Fitting a helical minibinder to an RNA 2'-phosphotransferase

A nonpolar patch bordered by both acidic and basic side chains sets a binder two tasks: covering the greasy surface and accommodating the charges around it. Such a site lies on the target here, an RNA 2'-phosphotransferase from an unclassified Caudoviricetes virus, or possibly one domain of it. All structures and outcomes below were computed from models of the interface, not measured.

Target sequence: MKLYHATDFDNLGKILAEGLKPSAGVIYLAESYEKALAFLSLRNVDTIVVLELEVDIEKCTESFDHNEKMFCSLFHFDTCRAWTYDKTIEVDDIDFSKARKYDRK

Starting binder, 86 residues: MISEREVRAIIIAALAAFAAMSRSYRRILRELAGADLESLKVFVERLIEKLEEEIESADYSNRLGRLYHVLKLILEELEEVLRRSA

Here is the predicted structure of the unmutated complex.
């Protein structure tokens, strides 16, 4: 299943070398580029990259840590579901050809 | 804004994934040392061109493909930073 992860652009080299590693135990995954971007947009990150990942949804846990109604209202989404994954996502499961860069300024 | 140090670190980290595959790695590190943003841009442009030639004329590995796409993103950022600085 294709899911999306937004991260600081500065992490790209490390991700290319080591894969996408959990931070504080998990990786947060979103339904789309825009929803991944929205989750990170509340943090002070100047340049964001959103990665498209191939993950086994059966190995993920749906997250209810966020206020879904607030995100849907603020960003005008119908849904804003999230999942966590507790292992490294290897580079073979990251499609760098579909990565998107976003400048916040 | 992203700095010369940050761009150099990203390029070095991206190239480190290929250290076992490249005998030119140490020469590349020397070329990147002390380079300004314009020199880093020229270096990235040349590397992208070389990778594009390999796509057209030889077997293209998944590792080189990933490096190519990351370099394209780095080039986009370098162009934006240099444009803002002009």
């Amino acid at each position: 299943m294709k899911l999306y992860h937004a991260t600081d652009f500065d992490n790209l080299g490390k991700i290319l070398a080591e894969g996408l590693k959990p931070s504080a135990g998990v990786i947060y995954l979103a339904e789309s580029y825009e929803k991944a971007l929205a989750f990170l947009s509340l943090r002070n990150v100047d340049t964001i990259v959103v990665l498209e990942l191939e993950v086994d949804i059966e190995k993920c846990t749906e997250s209810f840590d966020h206020n879904e109604k607030m995100f849907c209202s603020l960003f005008h989404f119908d849904t804003c579901r999230a999942w966590t994954y507790d292992k490294t996502i290897e580079v073979d499961d990251i499609d760098f050809s579909k990565a998107r860069k976003y400048d916040r300024k | 804004m992203i700095s010369e140090r940050e761009v150099r670190a990203i390029i070095i980290a991206a190239l480190a994934a290929f250290a076992a595959m490249s005998r030119s790695y140490r020469r590349i590190l020397r070329e990147l040392a002390g380079a300004d943003l314009e020199s880093l841009k020229v270096f990235v442009e040349r590397l992208i061109e070389k990778l594009e030639e390999e796509i057209e004329s030889a077997d293209y590995s998944n590792r080189l493909g990933r490096l190519y796409h990351v370099l394209k993103l780095i080039l986009e950022e370098l162009e934006e930073v240099l444009r803002r600085s002009a």

The binder met the target mainly through its first and fourth helices. They covered the target's helical residues Phe9, Leu12 and Leu16 and its loop residue Phe96, with the target's Asp10, Lys14, Asp46, Asp92, Lys101 and Asp103 nearby. Each trial mutated the best design so far and was compared with it.

In the first trial, phenylalanine in place of the binder's Leu73 was predicted to impair binding. This fourth-helix leucine had rested against the target's Leu12, and the variant could not be placed reliably on the target. A rigid ring may have fitted the space poorly.

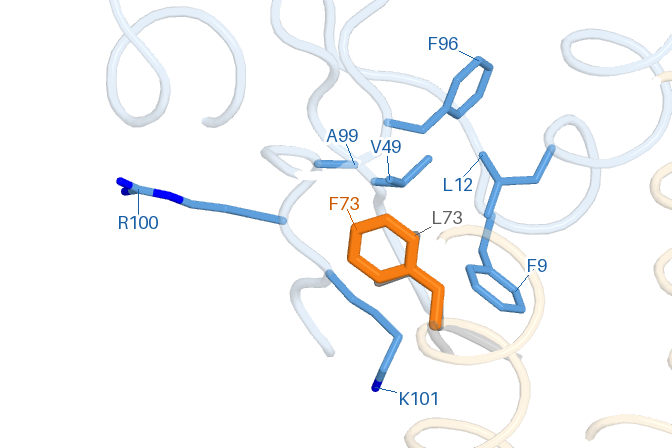
Phenylalanine in place of Leu73, overlaid on the earlier pose near the target's Phe9, Leu12 and Phe96, with the old side chain gray, the new one orange and target residues blue. These views use one predicted model apiece and draw its polar contacts as dashes; a bond that most other predictions lack is treated as absent in the text.

Lysine in place of Ala14, in the binder's first helix, also impaired predicted binding. The alanine had grazed the target's Gly13 and Leu16, whereas the variant's position was uncertain. A long, charged side chain probably suited that close approach badly.

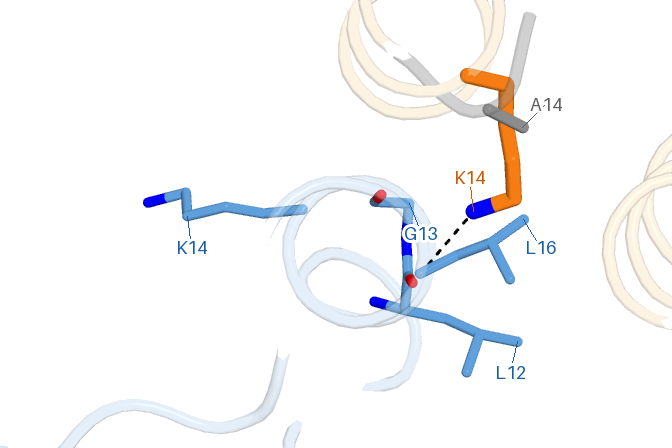
Lysine in place of Ala14, near the target's Leu12, Gly13, Lys14 and Leu16.

With tryptophan in place of Leu73, binding was again predicted to suffer. The leucine's contact with the target's Leu12 gave way to no dependable arrangement. Both aromatic replacements suggested that being hydrophobic was not enough here, and that shape mattered too.

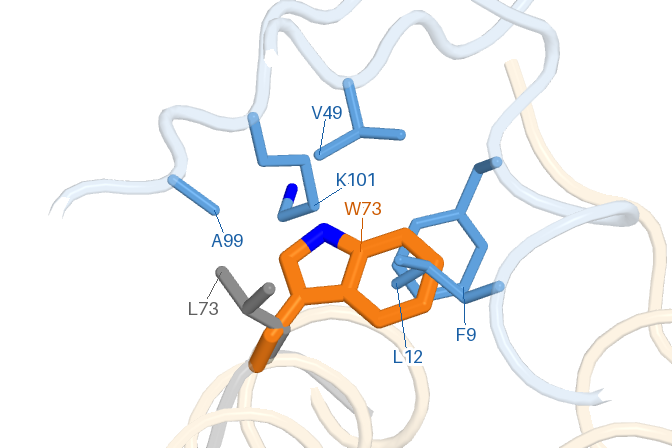
Tryptophan in place of Leu73, overlaid on the earlier pose near the target's Phe9, Leu12 and Lys101.

Histidine in place of Glu6, together with methionine in place of Val70, was predicted to impair binding. The first-helix glutamate had sat near the target's like-charged Asp10, and the fourth-helix valine against its Leu16 and Phe96. No reliable complex emerged. Methionine may have crowded the patch, but neither mutation was tested alone.

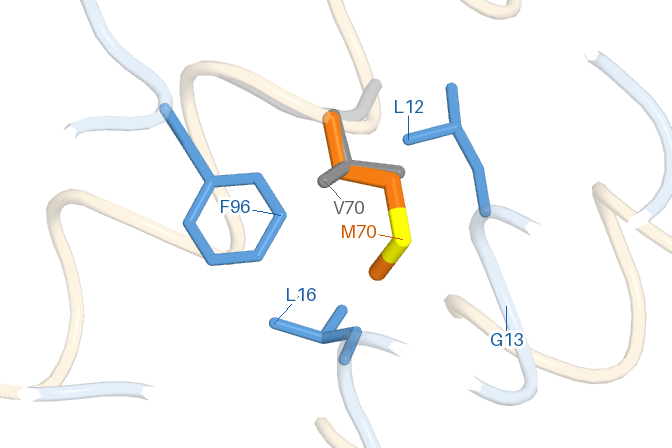
Methionine in place of Val70, overlaid on the earlier pose near the target's Leu12, Leu16 and Phe96.

Aspartate in place of Ala13 was predicted to improve binding. The first-helix alanine had lain against the target's Gly13; aspartate kept that contact and also reached the target's Lys14. A carboxylate beside a lysine plausibly helped, although no salt bridge was seen. Contact between the binder's Ala17 and the target's Ala17 was lost. This became the best design so far.

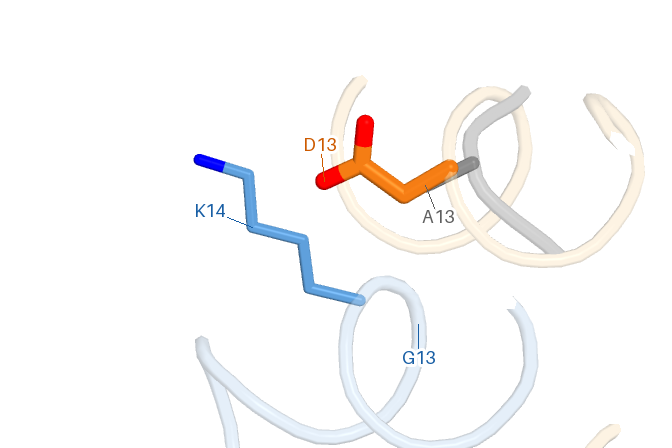
Aspartate in place of Ala13, beside the target's Gly13 and Lys14.

Next, serine in place of Ala16 and lysine in place of Glu80 together improved predicted binding, and both were kept. The first-helix serine brushed the target's Ala17, where alanine had made no lasting contact. In the fourth helix, position 80 traded one like-charged neighbor, the target's Asp103, for another, its Lys101. The binder's Ala17 regained its contact and its Leu73 and Glu76 settled against Lys101, while its Glu77 lost a hydrogen bond to the target's Thr47. The added packing may explain the gain, which neither mutation could claim alone.

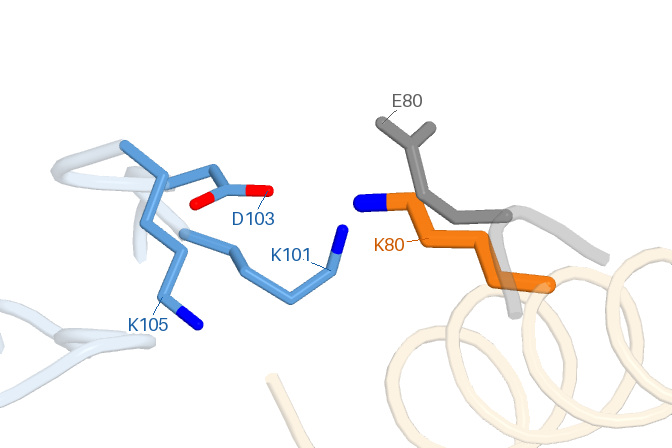
Lysine in place of Glu80, near the target's Lys101, Asp103 and Lys105.

Glutamine in place of Met1, with glycine in place of Glu76, was predicted to impair binding greatly. The binder's first residue kept its backbone hydrogen bond to the target's Asp46, but glycine gave up the glutamate's packing and salt bridge with the target's Lys101. The binder's Leu67 and Leu73 also lost contact with the target's Leu16 and Lys101, respectively. Glycine, which tends to destabilize helices, was the likelier cause, though it was not isolated.

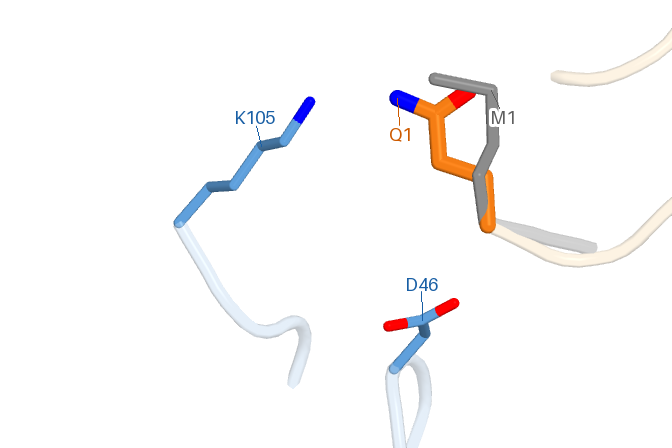
Glutamine in place of Met1, near the target's Asp46 and Lys105.

Glutamate in place of Leu73 caused a large predicted loss of binding. By now the leucine touched the target's Phe9, Leu12 and Lys101, and without it the model found no trustworthy placement. Burying a charge among nonpolar groups probably cost more than the nearby lysine could repay.

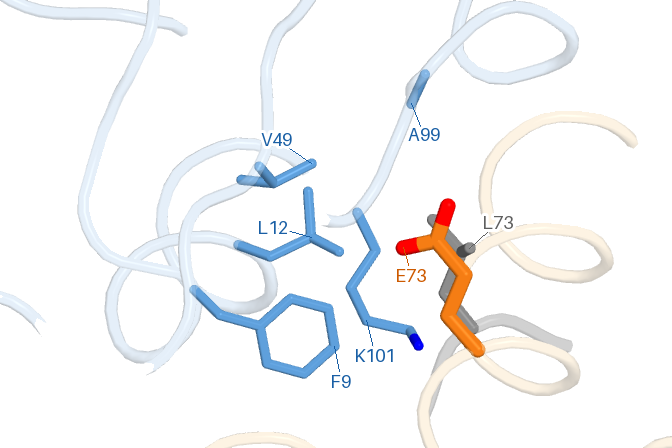
Glutamate in place of Leu73, overlaid on the earlier pose near the target's Phe9, Leu12 and Lys101.

Combining leucine in place of Ile2, leucine in place of Ile10 and glutamine in place of Ala17 was predicted to impair binding severely. From the binder's opening loop, Ile2 had touched the target's Phe9 and Thr47. In the first helix, Ile10 had covered the target's Phe9 and Asp10, and Ala17 had met the target's Ala17. The variant had no well-defined binding position. Altered branching or added bulk could have spoiled the fit, but this trial could not separate them.

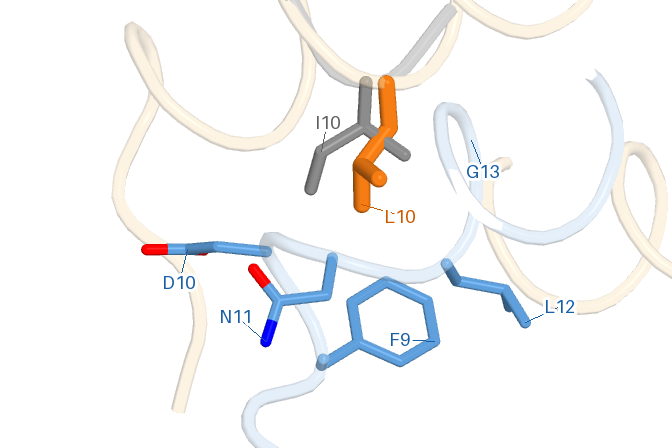
Leucine in place of Ile10, overlaid on the earlier pose near the target's Phe9, Asp10 and Gly13.

Valine in place of Ile74 left predicted binding about the same and was not adopted. The fourth-helix isoleucine had only skimmed the target's Phe9, while valine sat more firmly against it. Either branched, nonpolar side chain seemed adequate.

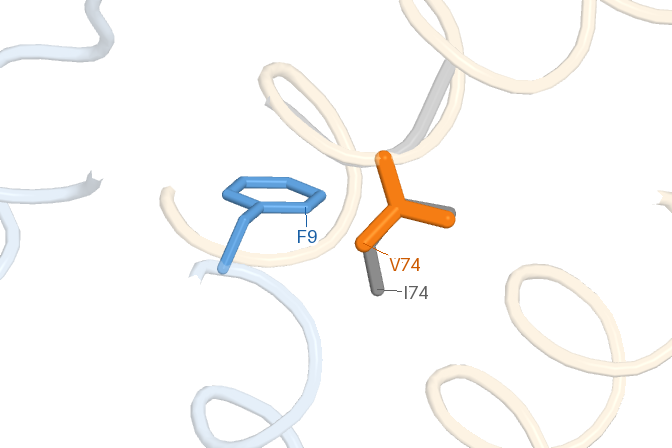
Valine in place of Ile74, beside the target's Phe9.

Predicted binding fell sharply with leucine in place of Val70 and glutamine in place of Glu76. The valine had nestled among the target's Leu12, Leu16 and Phe96, and the glutamate had paired with its Lys101. The variant could not be positioned with confidence. Crowding, loss of the charge pair, or both may have been responsible.

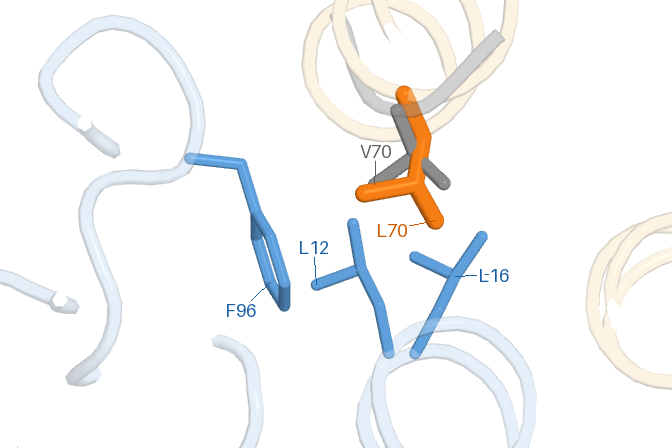
Leucine in place of Val70, overlaid on the earlier pose near the target's Leu12, Leu16 and Phe96.

Proline in place of Ala14, alongside threonine in place of Ile74, was predicted to impair binding greatly. The original residues had made only light contacts, alanine with the target's Gly13 and Leu16 and isoleucine with its Phe9, yet no reliable complex remained. Proline can break a helix, and threonine brought a hydroxyl to a nonpolar spot, so either could have contributed.

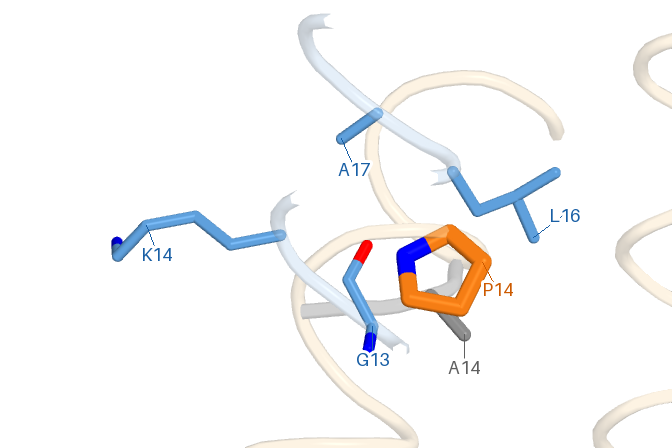
Proline in place of Ala14, overlaid on the earlier pose near the target's Gly13, Leu16 and Ala17.

Arginine in place of Glu6 made little difference to predicted binding and was set aside. It replaced the like-charge encounter with the target's Asp10 by packing there and salt bridges to the target's Asp10 and Asp46. The contacts did not explain the lack of benefit, although exposed ion pairs often barely repay the water they displace.

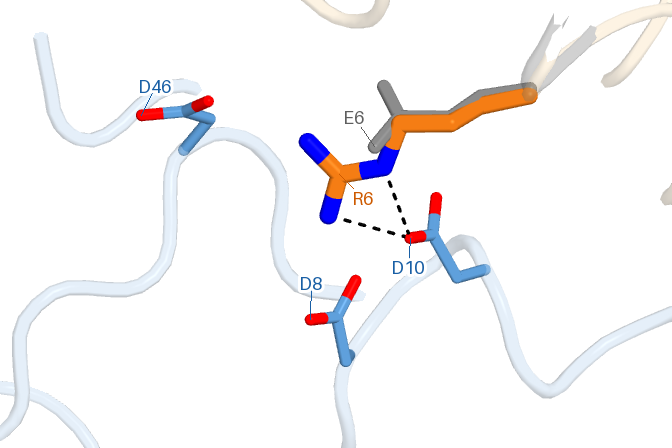
Arginine in place of Glu6, near the target's Asp8, Asp10 and Asp46.

Serine in place of Met1, arginine in place of Ala33 and methionine in place of Leu40 were together predicted to improve binding, and all were carried forward. Serine preserved the backbone hydrogen bond to the target's Asp46. Positions 33 and 40, in the second and third helices, made no persistent target contact before or after. The binder's Glu6 gained packing against the target's Asp10, but that had also occurred in variants that did not improve, so the cause remained unclear.

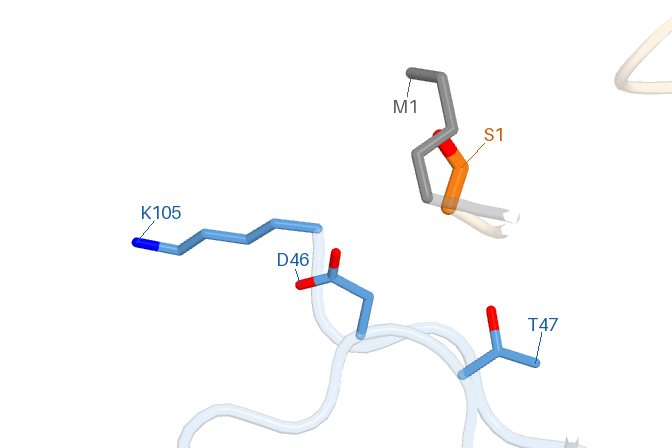
Serine in place of Met1, near the target's Asp46, Thr47 and Lys105.

Lysine in place of the new Arg33 had no appreciable effect on predicted binding, so arginine stayed. Neither engaged the target, and the exchange conserved the positive charge.

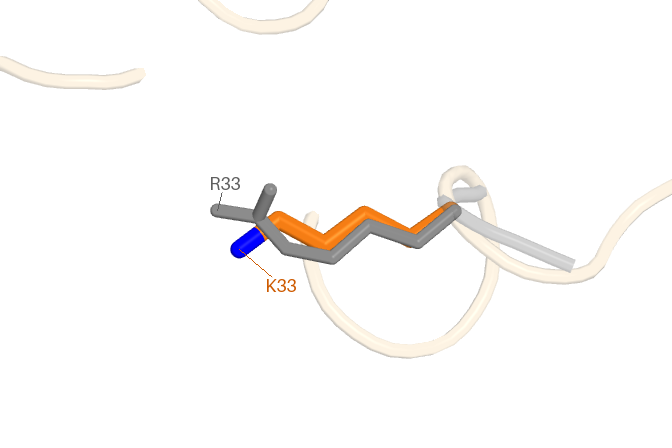
Lysine in place of Arg33, with no target residue close enough to draw.

With asparagine in place of Arg66, predicted binding was essentially unchanged, and arginine was retained. This fourth-helix residue had lain against the target's Val91 and Phe96 and formed a salt bridge with its Asp92. Asparagine kept only the Phe96 contact, suggesting that the others contributed little.

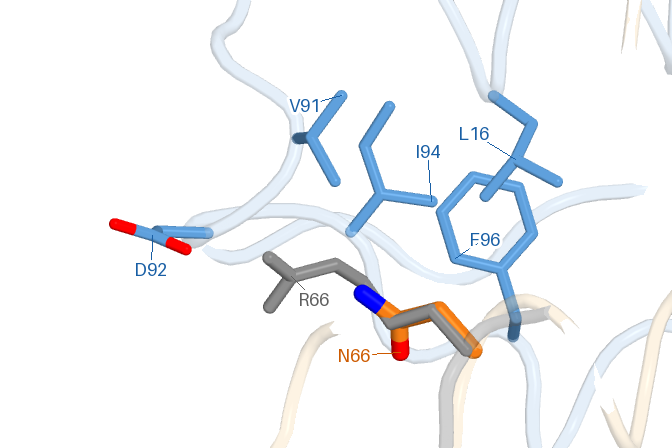
Asparagine in place of Arg66, near the target's Val91, Asp92 and Phe96.

Tyrosine in place of Glu77 was predicted to impair binding severely. The fourth-helix glutamate had touched the target's Phe9 and formed a salt bridge with its Lys101, despite lying near its Asp103. The variant's placement was unreliable, perhaps because tyrosine both removed the charge pair and added bulk.

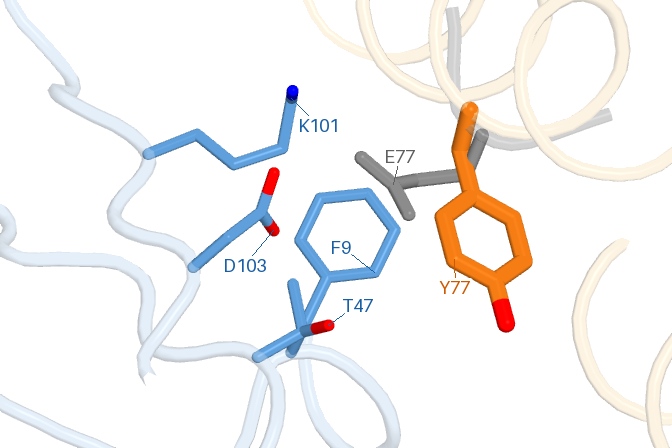
Tyrosine in place of Glu77, overlaid on the earlier pose near the target's Phe9, Lys101 and Asp103.

Valine in place of Leu82 improved predicted binding and was kept. Neither side chain, near the end of the fourth helix, made lasting contact with the target. Elsewhere, the binder's Ile2 regained contact with the target's Thr47, and its Glu6 lost packing against the target's Asp10. The effect was presumably indirect.

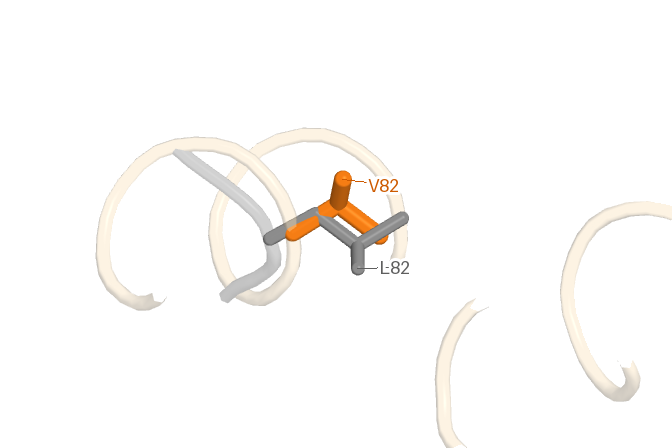
Valine in place of Leu82, with no target residue close enough to draw.

Leucine in place of Ile2 left predicted binding roughly level and was not adopted. It kept the contact with the target's Phe9 but lost that with its Thr47. This tolerance suggested that the earlier triple mutant's loss involved position 10, position 17 or both.

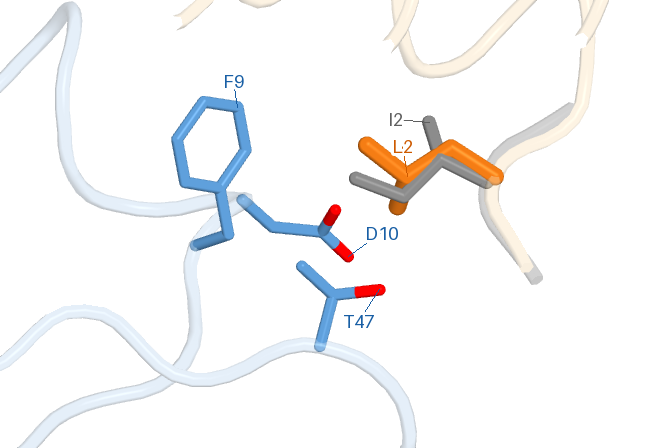
Leucine in place of Ile2, near the target's Phe9, Asp10 and Thr47.

The best design overall carried Ser1, Asp13, Ser16, Arg33, Met40, Lys80 and Val82. It was predicted to bind far better than the starting design, with a confidently modelled interface in which its Lys80 also formed a salt bridge with the target's Asp103.

Final sequence: SISEREVRAIIIDALSAFAAMSRSYRRILRELRGADLESMKVFVERLIEKLEEEIESADYSNRLGRLYHVLKLILEELEKVVRRSA

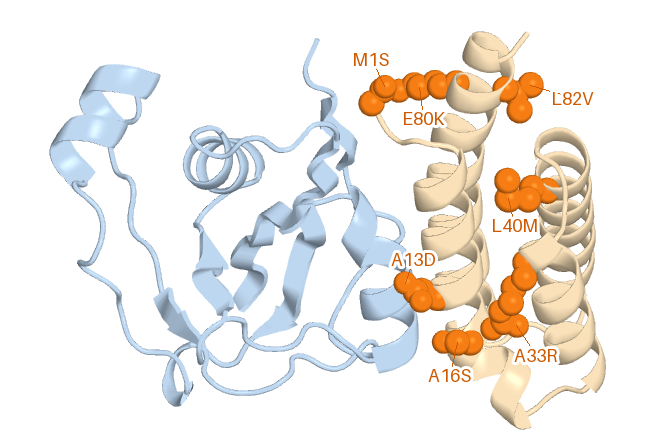
The whole final complex, with the target pale blue, the binder pale orange and side chains that differ from the start as orange spheres.

The predictions favor covering the target's Phe9, Leu12, Leu16 and Phe96 with aliphatic side chains of modest size. The clearest preference was for leucine at binder position 73, supported by valine at 70, isoleucine at 10 and isoleucine or valine at 74. Along the target's helix, they favor a small residue at binder position 14 and aspartate at 13, beside the target's Lys14. Facing the target's Lys101, they favor glutamate at binder position 77 and probably at 76, with lysine acceptable at 80. The evidence for positions 10, 70, 76 and 80 came only from combined mutations.

Binder positions 2, 6 and 66 were more forgiving, and salt bridges from 6 or 66 brought no clear predicted advantage. The predictions argue against aromatic or acidic residues at 73, lysine at 14, tyrosine at 77 and, less certainly, longer side chains at 70 and proline or glycine in the contacting helices.